Interviewer: The target is archease from an unclassified Nitrospira.

Target sequence: MTDDMGKAHRFLDEIVLGDLAFEATGNSVSELFAAAGLAVIEVMADPLTVETNWTKDCFLSESELEDLFFEWLNSIVFIKDVEGVVFHKVHAMVRQDSENNLWHLDATLTGDRVDAARQDLRTDVKAVTKHLFEIRHDESGWYARAVLDL

Starting minibinder: SRVRRIKRELREELREVARLFRELAERIDKGDVDEEVKEEIIEAMAERVEKAIDLFFAFAKESGDPKEVENLRDELEAMIAVFNKLRRRREQ

This is the structural model for those sequences.
């Protein structure tokens, strides 16, 4: 495939210097979270060059889906910073717990310790910002937009 | 709610410590090794680590979700480990 038909995210070209925006879509909220997570990890390193010797499970809960999504993306950045890793893949499962008015995320991040000799390292991500931050569901499915502070 | 506020504050502290760690690493890479700036960053991290510890115990007391508690405990411990490595290098 010579295009990104298999990817559910894309990077936006017209961004203020020092920031990078992306959009992500999914047929389910879990697919949206995975697509957005993949966008974040791809900014930092080419996943195809990162081995799978490191793994971590992540669990988050928030009353609002937008808050859960924000915390999810920023958790990836936090883990990169304190564990000293870059990533190969992401798995995300999101469920709504209507009885407790919560949204839950169970995610798995897989990758390896940073090694510039073996990995194609790209750009450091400082944070995911609230600027132009959006998540919505419409007749086309799930959609989100986020801006990364580089 | 009170538990939601505590959780938000804890996450903000953890992320700020991670940011300060990255800033210090960048200054070292640039050869910007002013000891006074390094000391200021380490002191700021120490204050936030202490606050994060207090917030974690408050969260663990109020939370009814052991999976969330375990996740935040792991993150706090990872951050403390990074901070302790920095302090040992400063003393050498």
């Amino acid at each position: 495939m010579t295009d990104d038909m298999g990817k559910a995210h894309r990077f936006l070209d017209e961004i203020v210097l020092g920031d990078l925006a992306f959009e992500a879509t999914g047929n389910s909220v879990s697919e949206l979270f995975a697509a957005a997570g993949l966008a974040v990890i791809e900014v930092m390193a080419d996943p195809l060059t990162v081995e799978t010797n490191w793994t971590k499970d992540c669990f988050l809960s928030e009353s609002e889906l937008e808050d859960l999504f924000f915390e999810w993306l920023n958790s990836i950045v936090f883990i990169k910073d304190v564990e000293g890793v870059v990533f190969h893949k992401v798995h995300a499962m999101v469920r709504q717990d209507s009885e407790n008015n919560l949204w839950h995320l169970d995610a798995t991040l897989t990758g390896d310790r940073v090694d510039a000799a073996r990995q194609d390292l790209r750009t450091d991500v400082k944070a995911v910002t609230k600027h132009l931050f959006e998540i919505r569901h419409d007749e086309s499915g799930w959609y989100a937009r986020a801006v990364l502070d580089l | 709610s009170r538990v939601r506020r505590i959780k938000r504050e804890l996450r903000e502290e953890l992320r700020e410590v991670a940011r300060l760690f990255r800033e210090l690493a960048e200054r070292i890479d640039k050869g910007d090794v002013d000891e006074e700036v390094k000391e200021e960053i380490i002191e700021a991290m120490a204050e936030r680590v202490e606050k994060a510890i207090d917030l974690f115990f408050a969260f663990a007391k109020e939370s009814g979700d052991p999976k969330e508690v375990e996740n935040l405990r792991d993150e706090l411990e990872a951050m403390i480990a990074v901070f302790n490595k920095l302090r040992r290098r400063r003393e050498q």

Designer: Every structure and binding effect discussed here is predicted by computation, not measured.

Interviewer: The first design makes N71T in the binder's third helix, where the asparagine lies against target F59 and hydrogen-bonds to its backbone. What happens?

Designer: It ranks better and becomes the working design. Threonine keeps the hydrogen bond and now contacts target C58. Its hydroxyl and methyl group probably suit a strand that offers both polar backbone and nonpolar surface.

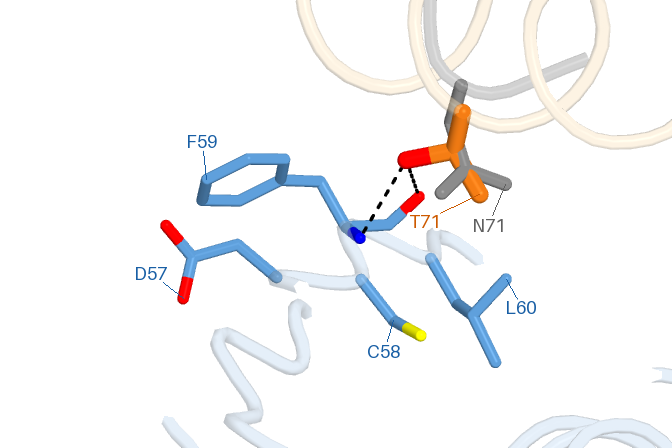
N71T near target C58 and F59, with the old side chain gray, the new one orange and target residues blue. Only one of the repeated predictions is pictured each time, with dashes for its possible hydrogen bonds; some don't hold up in repeat predictions, and the text doesn't count them.

Interviewer: What about R11K, E68Y and M79N together? R11, in the first helix, pairs with target E62 and E71. In the third, E68 hydrogen-bonds to the target's S61 backbone, and M79 grazes its F78 and V82.

Designer: Computed binding goes down sharply. The binder cannot be placed reliably, so there are no new contacts to interpret, and no single mutation can be blamed.

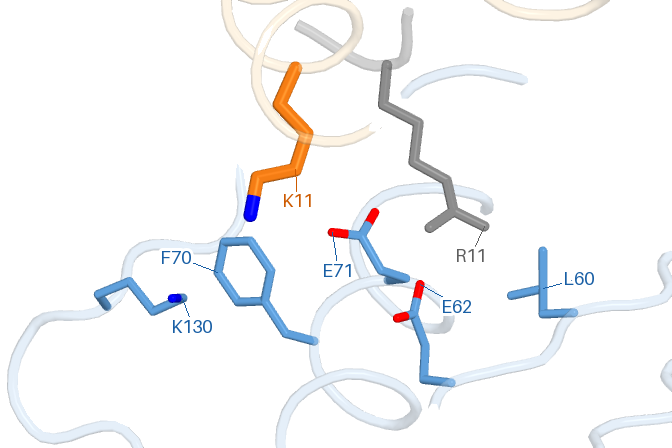
R11K, overlaid on the earlier pose, near target E62 and E71.

Interviewer: A78I enlarges a third-helix alanine that only brushes target V82 and E83. How does it rank?

Designer: Far worse. Isoleucine presses against both, while the binder's own V82 loses its contact with target V82. The bulkier side chain may wedge the surfaces apart.

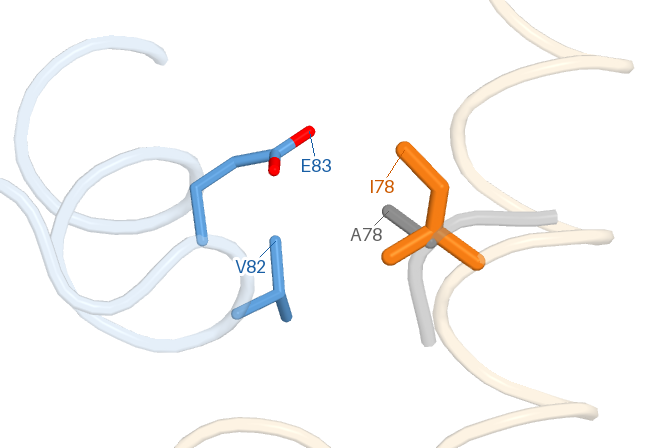
A78I beside target V82 and E83.

Interviewer: And K67V, replacing a third-helix lysine that rests on target F59?

Designer: The modelled interface deteriorates severely, with no dependable pose. Valine is probably too short to lie across the aromatic ring as lysine does.

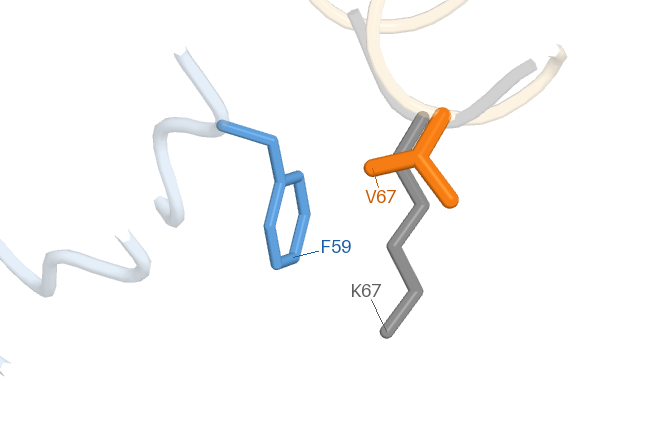
K67V, overlaid on the earlier pose, near target F59.

Interviewer: K67R changes that same lysine, along with A25R in the first helix and R89A in the third, neither of which has a steady target contact beforehand.

Designer: This scores above the working design, and all three mutations carry forward. R67 keeps the F59 contact and forms a salt bridge with target D106. R25 just reaches target D81 and D124, and A89 makes no lasting contact. Positive charge near acidic residues plausibly helps, but the credit cannot be divided.

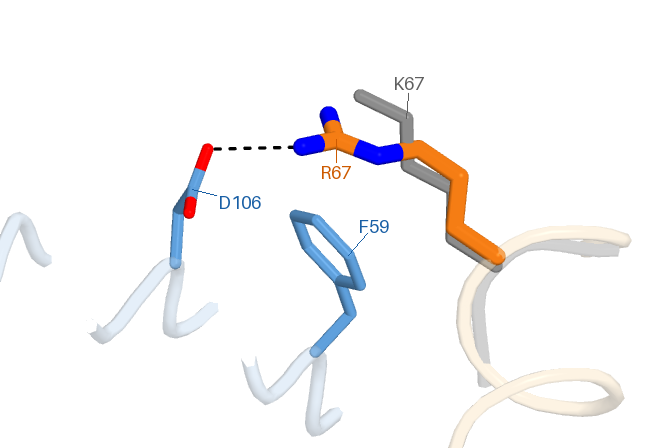
K67R with target F59 and D106.

Interviewer: How do R11K, L14Y and D74N fare? R11 bridges to target E62 and E71, nearby L14 sits on target F78, and D74, in the third helix, pairs with target K56.

Designer: The ranking holds about level, so they are not adopted. K11 keeps both salt bridges and Y14 stays on F78, while N74 only skims K56. Lysine at 11 looks tolerable, which shifts suspicion for the earlier drop toward E68Y or M79N.

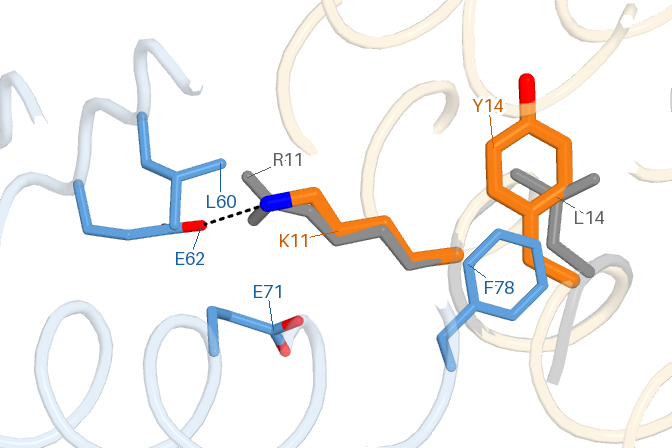
R11K and L14Y with target E62, E71 and F78.

Interviewer: Consider L14W, R22Y and A78N. L14 touches target F78 and A78 touches target V82. R22, in the first helix, forms a salt bridge with target D81 and a hydrogen bond to the K126 backbone.

Designer: That design ranks much worse. W14 still meets F78, though binder A18 no longer does. Y22 trades the salt bridge for hydrogen bonds to target K80, D81 and the V125 backbone, and N78 hydrogen-bonds to target E83. Lost charge pairing or crowding could be responsible, but neither is tested separately here.

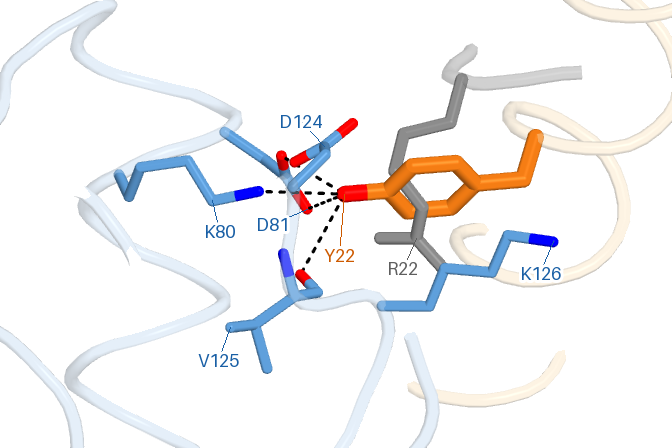
R22Y among target K80, D81, V125 and K126.

Interviewer: What does R4K do, at the start of the first helix, where arginine grazes target S63?

Designer: Computed binding is essentially unchanged. Lysine makes the same faint contact, so the two seem interchangeable here.

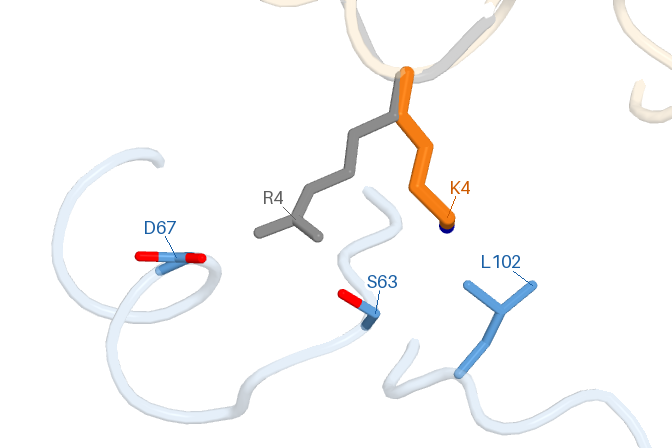
R4K near target S63 and D67.

Interviewer: And D65Y, at a binder loop residue that lightly touches target S61?

Designer: It scores about the same. The tyrosine finds no steady partner, so its ring apparently adds nothing.

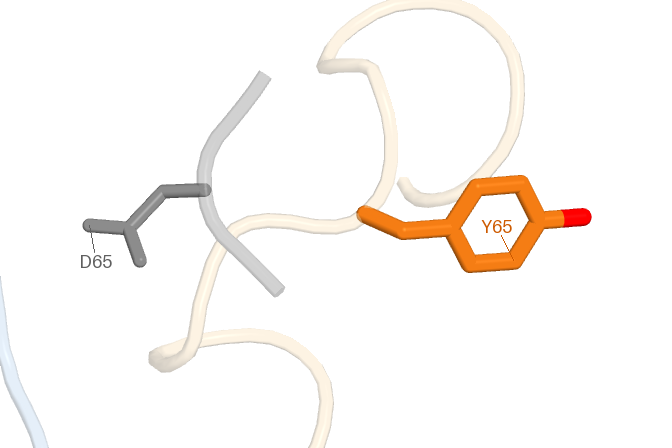
D65Y, with the old binder overlaid on the new pose and no target residue close enough to draw.

Interviewer: Now R4K, R11W and R15W, all in the first helix. R4 brushes target S63, R11 pairs with target E62 and E71, and R15 pairs with that E71 while leaning on target N74.

Designer: The ranking hardly moves, and the working design stands. K4 pairs with target D67. W11 hydrogen-bonds to E71 and touches target F78, while W15 covers target F70, N74 and F78. The added aromatic packing may be offset by the lost arginine salt bridges.

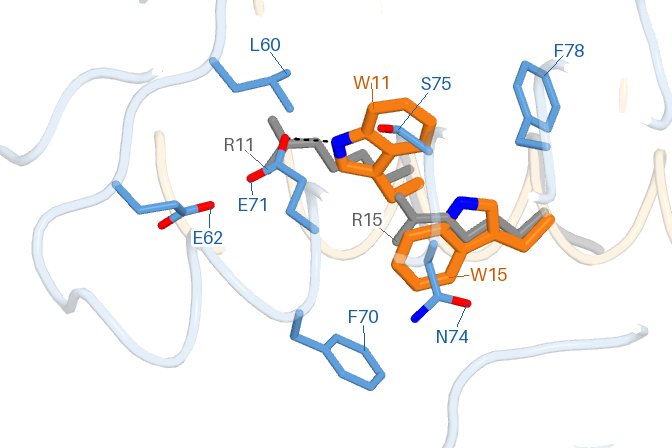
R11W and R15W with target E62, F70, E71, N74 and F78.

Interviewer: R67K restores lysine where arginine lies on target F59 and pairs with D106. Does that matter?

Designer: Computed binding stays about level, and arginine remains. Lysine keeps the F59 contact without the salt bridge, so that bridge looks dispensable. K67R alone may therefore not explain the earlier gain.

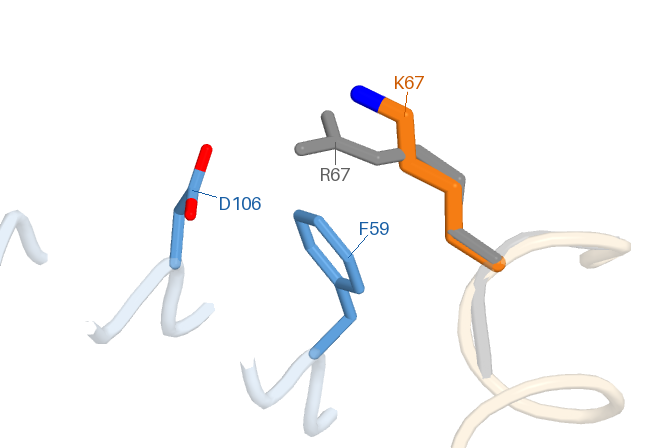
R67K with target F59 and D106.

Interviewer: What about E68F, replacing the glutamate that hydrogen-bonds to the target's S61 backbone?

Designer: It scores far below the working design. Phenylalanine contacts target L60 and S61 but cannot make the hydrogen bond. Covering a polar backbone group without giving it a partner is likely costly.

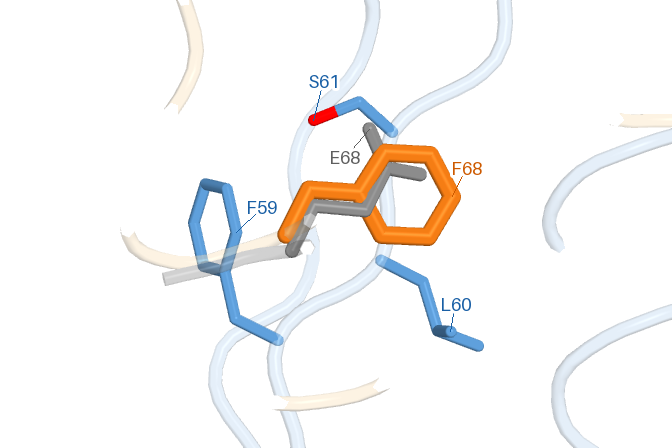
E68F beside target F59, L60 and S61.

Interviewer: And R67I, at the arginine spanning target F59 and D106?

Designer: Computed binding drops steeply. Isoleucine holds no steady target contact, and binder D74 loses its salt bridge to target K56. Taken with valine, this suggests that short, branched side chains cannot replace the long reach of lysine or arginine.

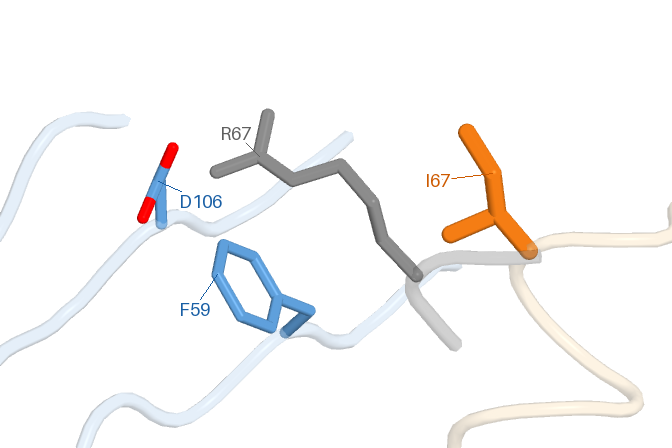
R67I with target F59 and D106.

Interviewer: R4A removes most of the side chain that skims target S63. What follows?

Designer: The design ranks about the same. Alanine has no lasting contact, so this position probably contributes little.

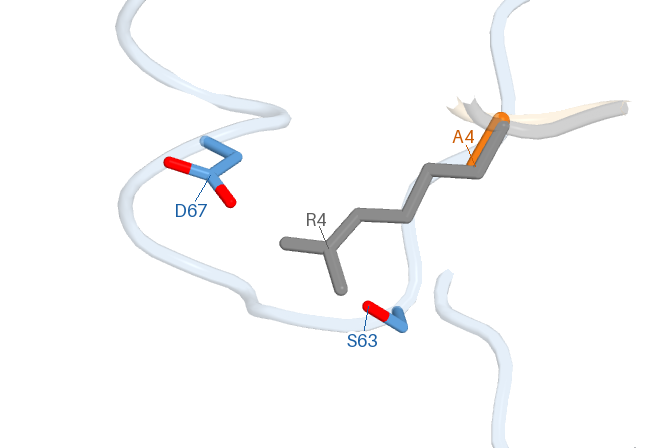
R4A near target S63 and D67.

Interviewer: What does R15W do alone, replacing the arginine that pairs with target E71 and touches N74?

Designer: The modelled interface improves, and this becomes the working design. Tryptophan spreads across target F70, E71, N74 and F78. Binder K7 picks up a salt bridge to E71, and R11 gains a hydrogen bond to target S75. The broad ring seems to suit this partly aromatic helix face while its neighbors satisfy the charge. Since R4K alone is neutral, R11W may have masked the benefit earlier.

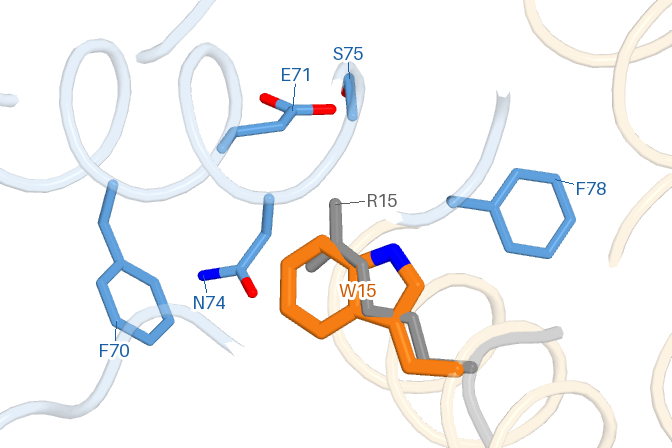
R15W against target F70, E71, N74 and F78.

Interviewer: Take E47G, L72Y and E75F. E47, in the second helix, and L72, in the third, have no steady target contacts, while E75 lies against target F78.

Designer: The score is roughly level, so none is kept. Y72 reaches target L60, F75 contacts target F78 and I79, and G47 stays clear of the target. Meanwhile, the new polar links from K7 and R11 disappear, although R11 pairs with target E62. Gains and losses may cancel.

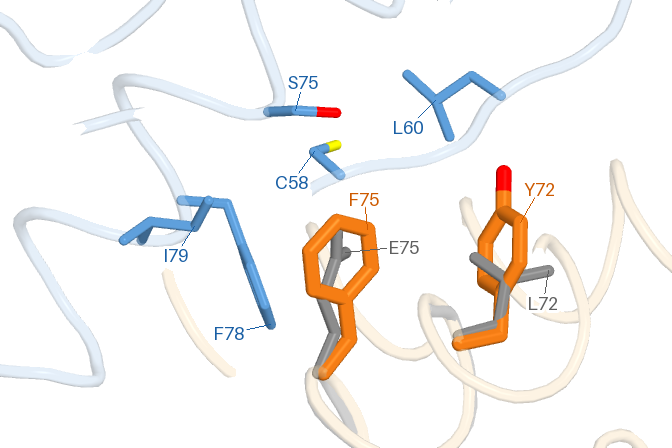
E75F and L72Y with target L60, F78 and I79.

Interviewer: How about L14W, E68M and V82F? L14 rests on target F78, E68 touches target L60 and bonds to the S61 backbone, and binder V82, in the third helix, meets target V82.

Designer: The modelled interface deteriorates greatly. W14 stays on F78, M68 contacts target F59 and L60 without the hydrogen bond, and F82 only grazes target D81 and V82. Losing that bond fits the E68F result, though either of the other mutations could contribute.

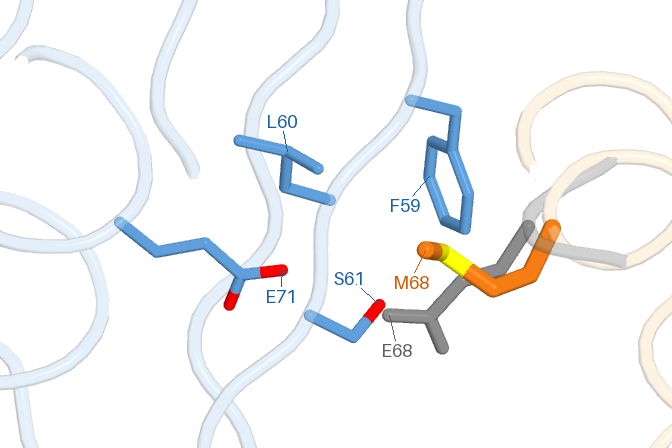
E68M near target F59, L60 and S61.

Interviewer: And A46E, at a second-helix alanine with no steady target contact?

Designer: Computed binding shows no real change. Glutamate makes no steady contact either, as expected for a position away from the interface.

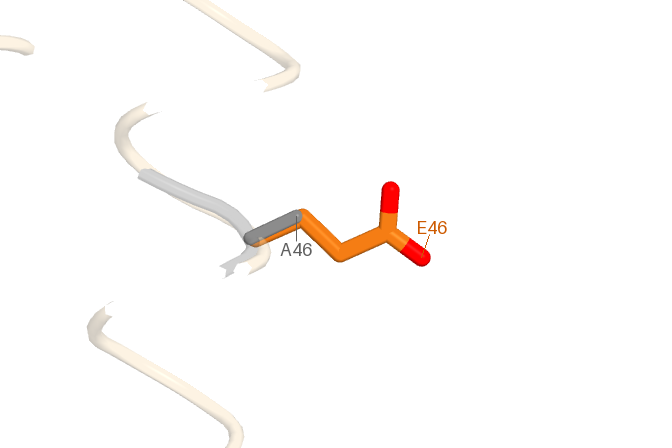
A46E, with no target residue close enough to draw.

Interviewer: Which design comes out best overall?

Designer: The one carrying R15W, A25R, K67R, N71T and R89A. It ranks far better than the start, and its interface is predicted with confidence.

Its sequence: SRVRRIKRELREELWEVARLFRELRERIDKGDVDEEVKEEIIEAMAERVEKAIDLFFAFAKESGDPREVETLRDELEAMIAVFNKLRRAREQ

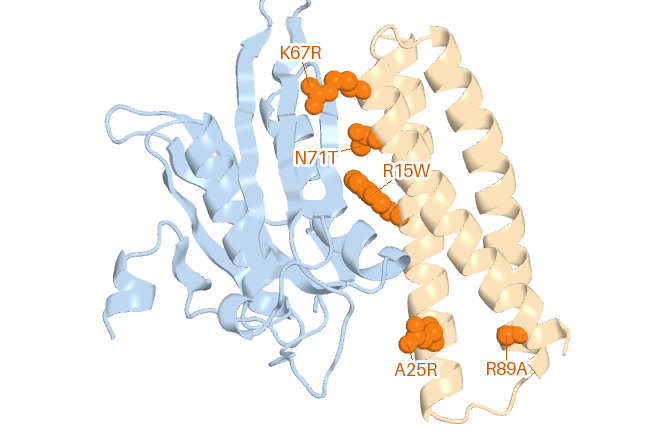
The final complex, with the target pale blue, the binder pale orange and the side chains changed from the start as orange spheres.

Interviewer: So what does this target want from a binder?

Designer: Along the target strand from C58 to S61, the predictions favor a long lysine or arginine at binder position 67 to lie on F59, glutamate at 68 to bond to the S61 backbone, and threonine at 71 to combine packing with a backbone hydrogen bond.

Against the target helix, they favor tryptophan at 15, with binder L14, A18 and E75 also surrounding target F78. Positive residues at binder positions 7 and 11 complement target E62 and E71, and R22 pairs with target D81, though its contribution is never isolated. Binder A78 and V82 fit against target V82, and position 78 appears to need a small side chain.

The predictions argue against short, branched residues at 67, nonpolar replacements at 68 and added bulk at 78. The changes tried at 4, 46 and 65 make little difference, and extra contacts do not by themselves raise predicted binding.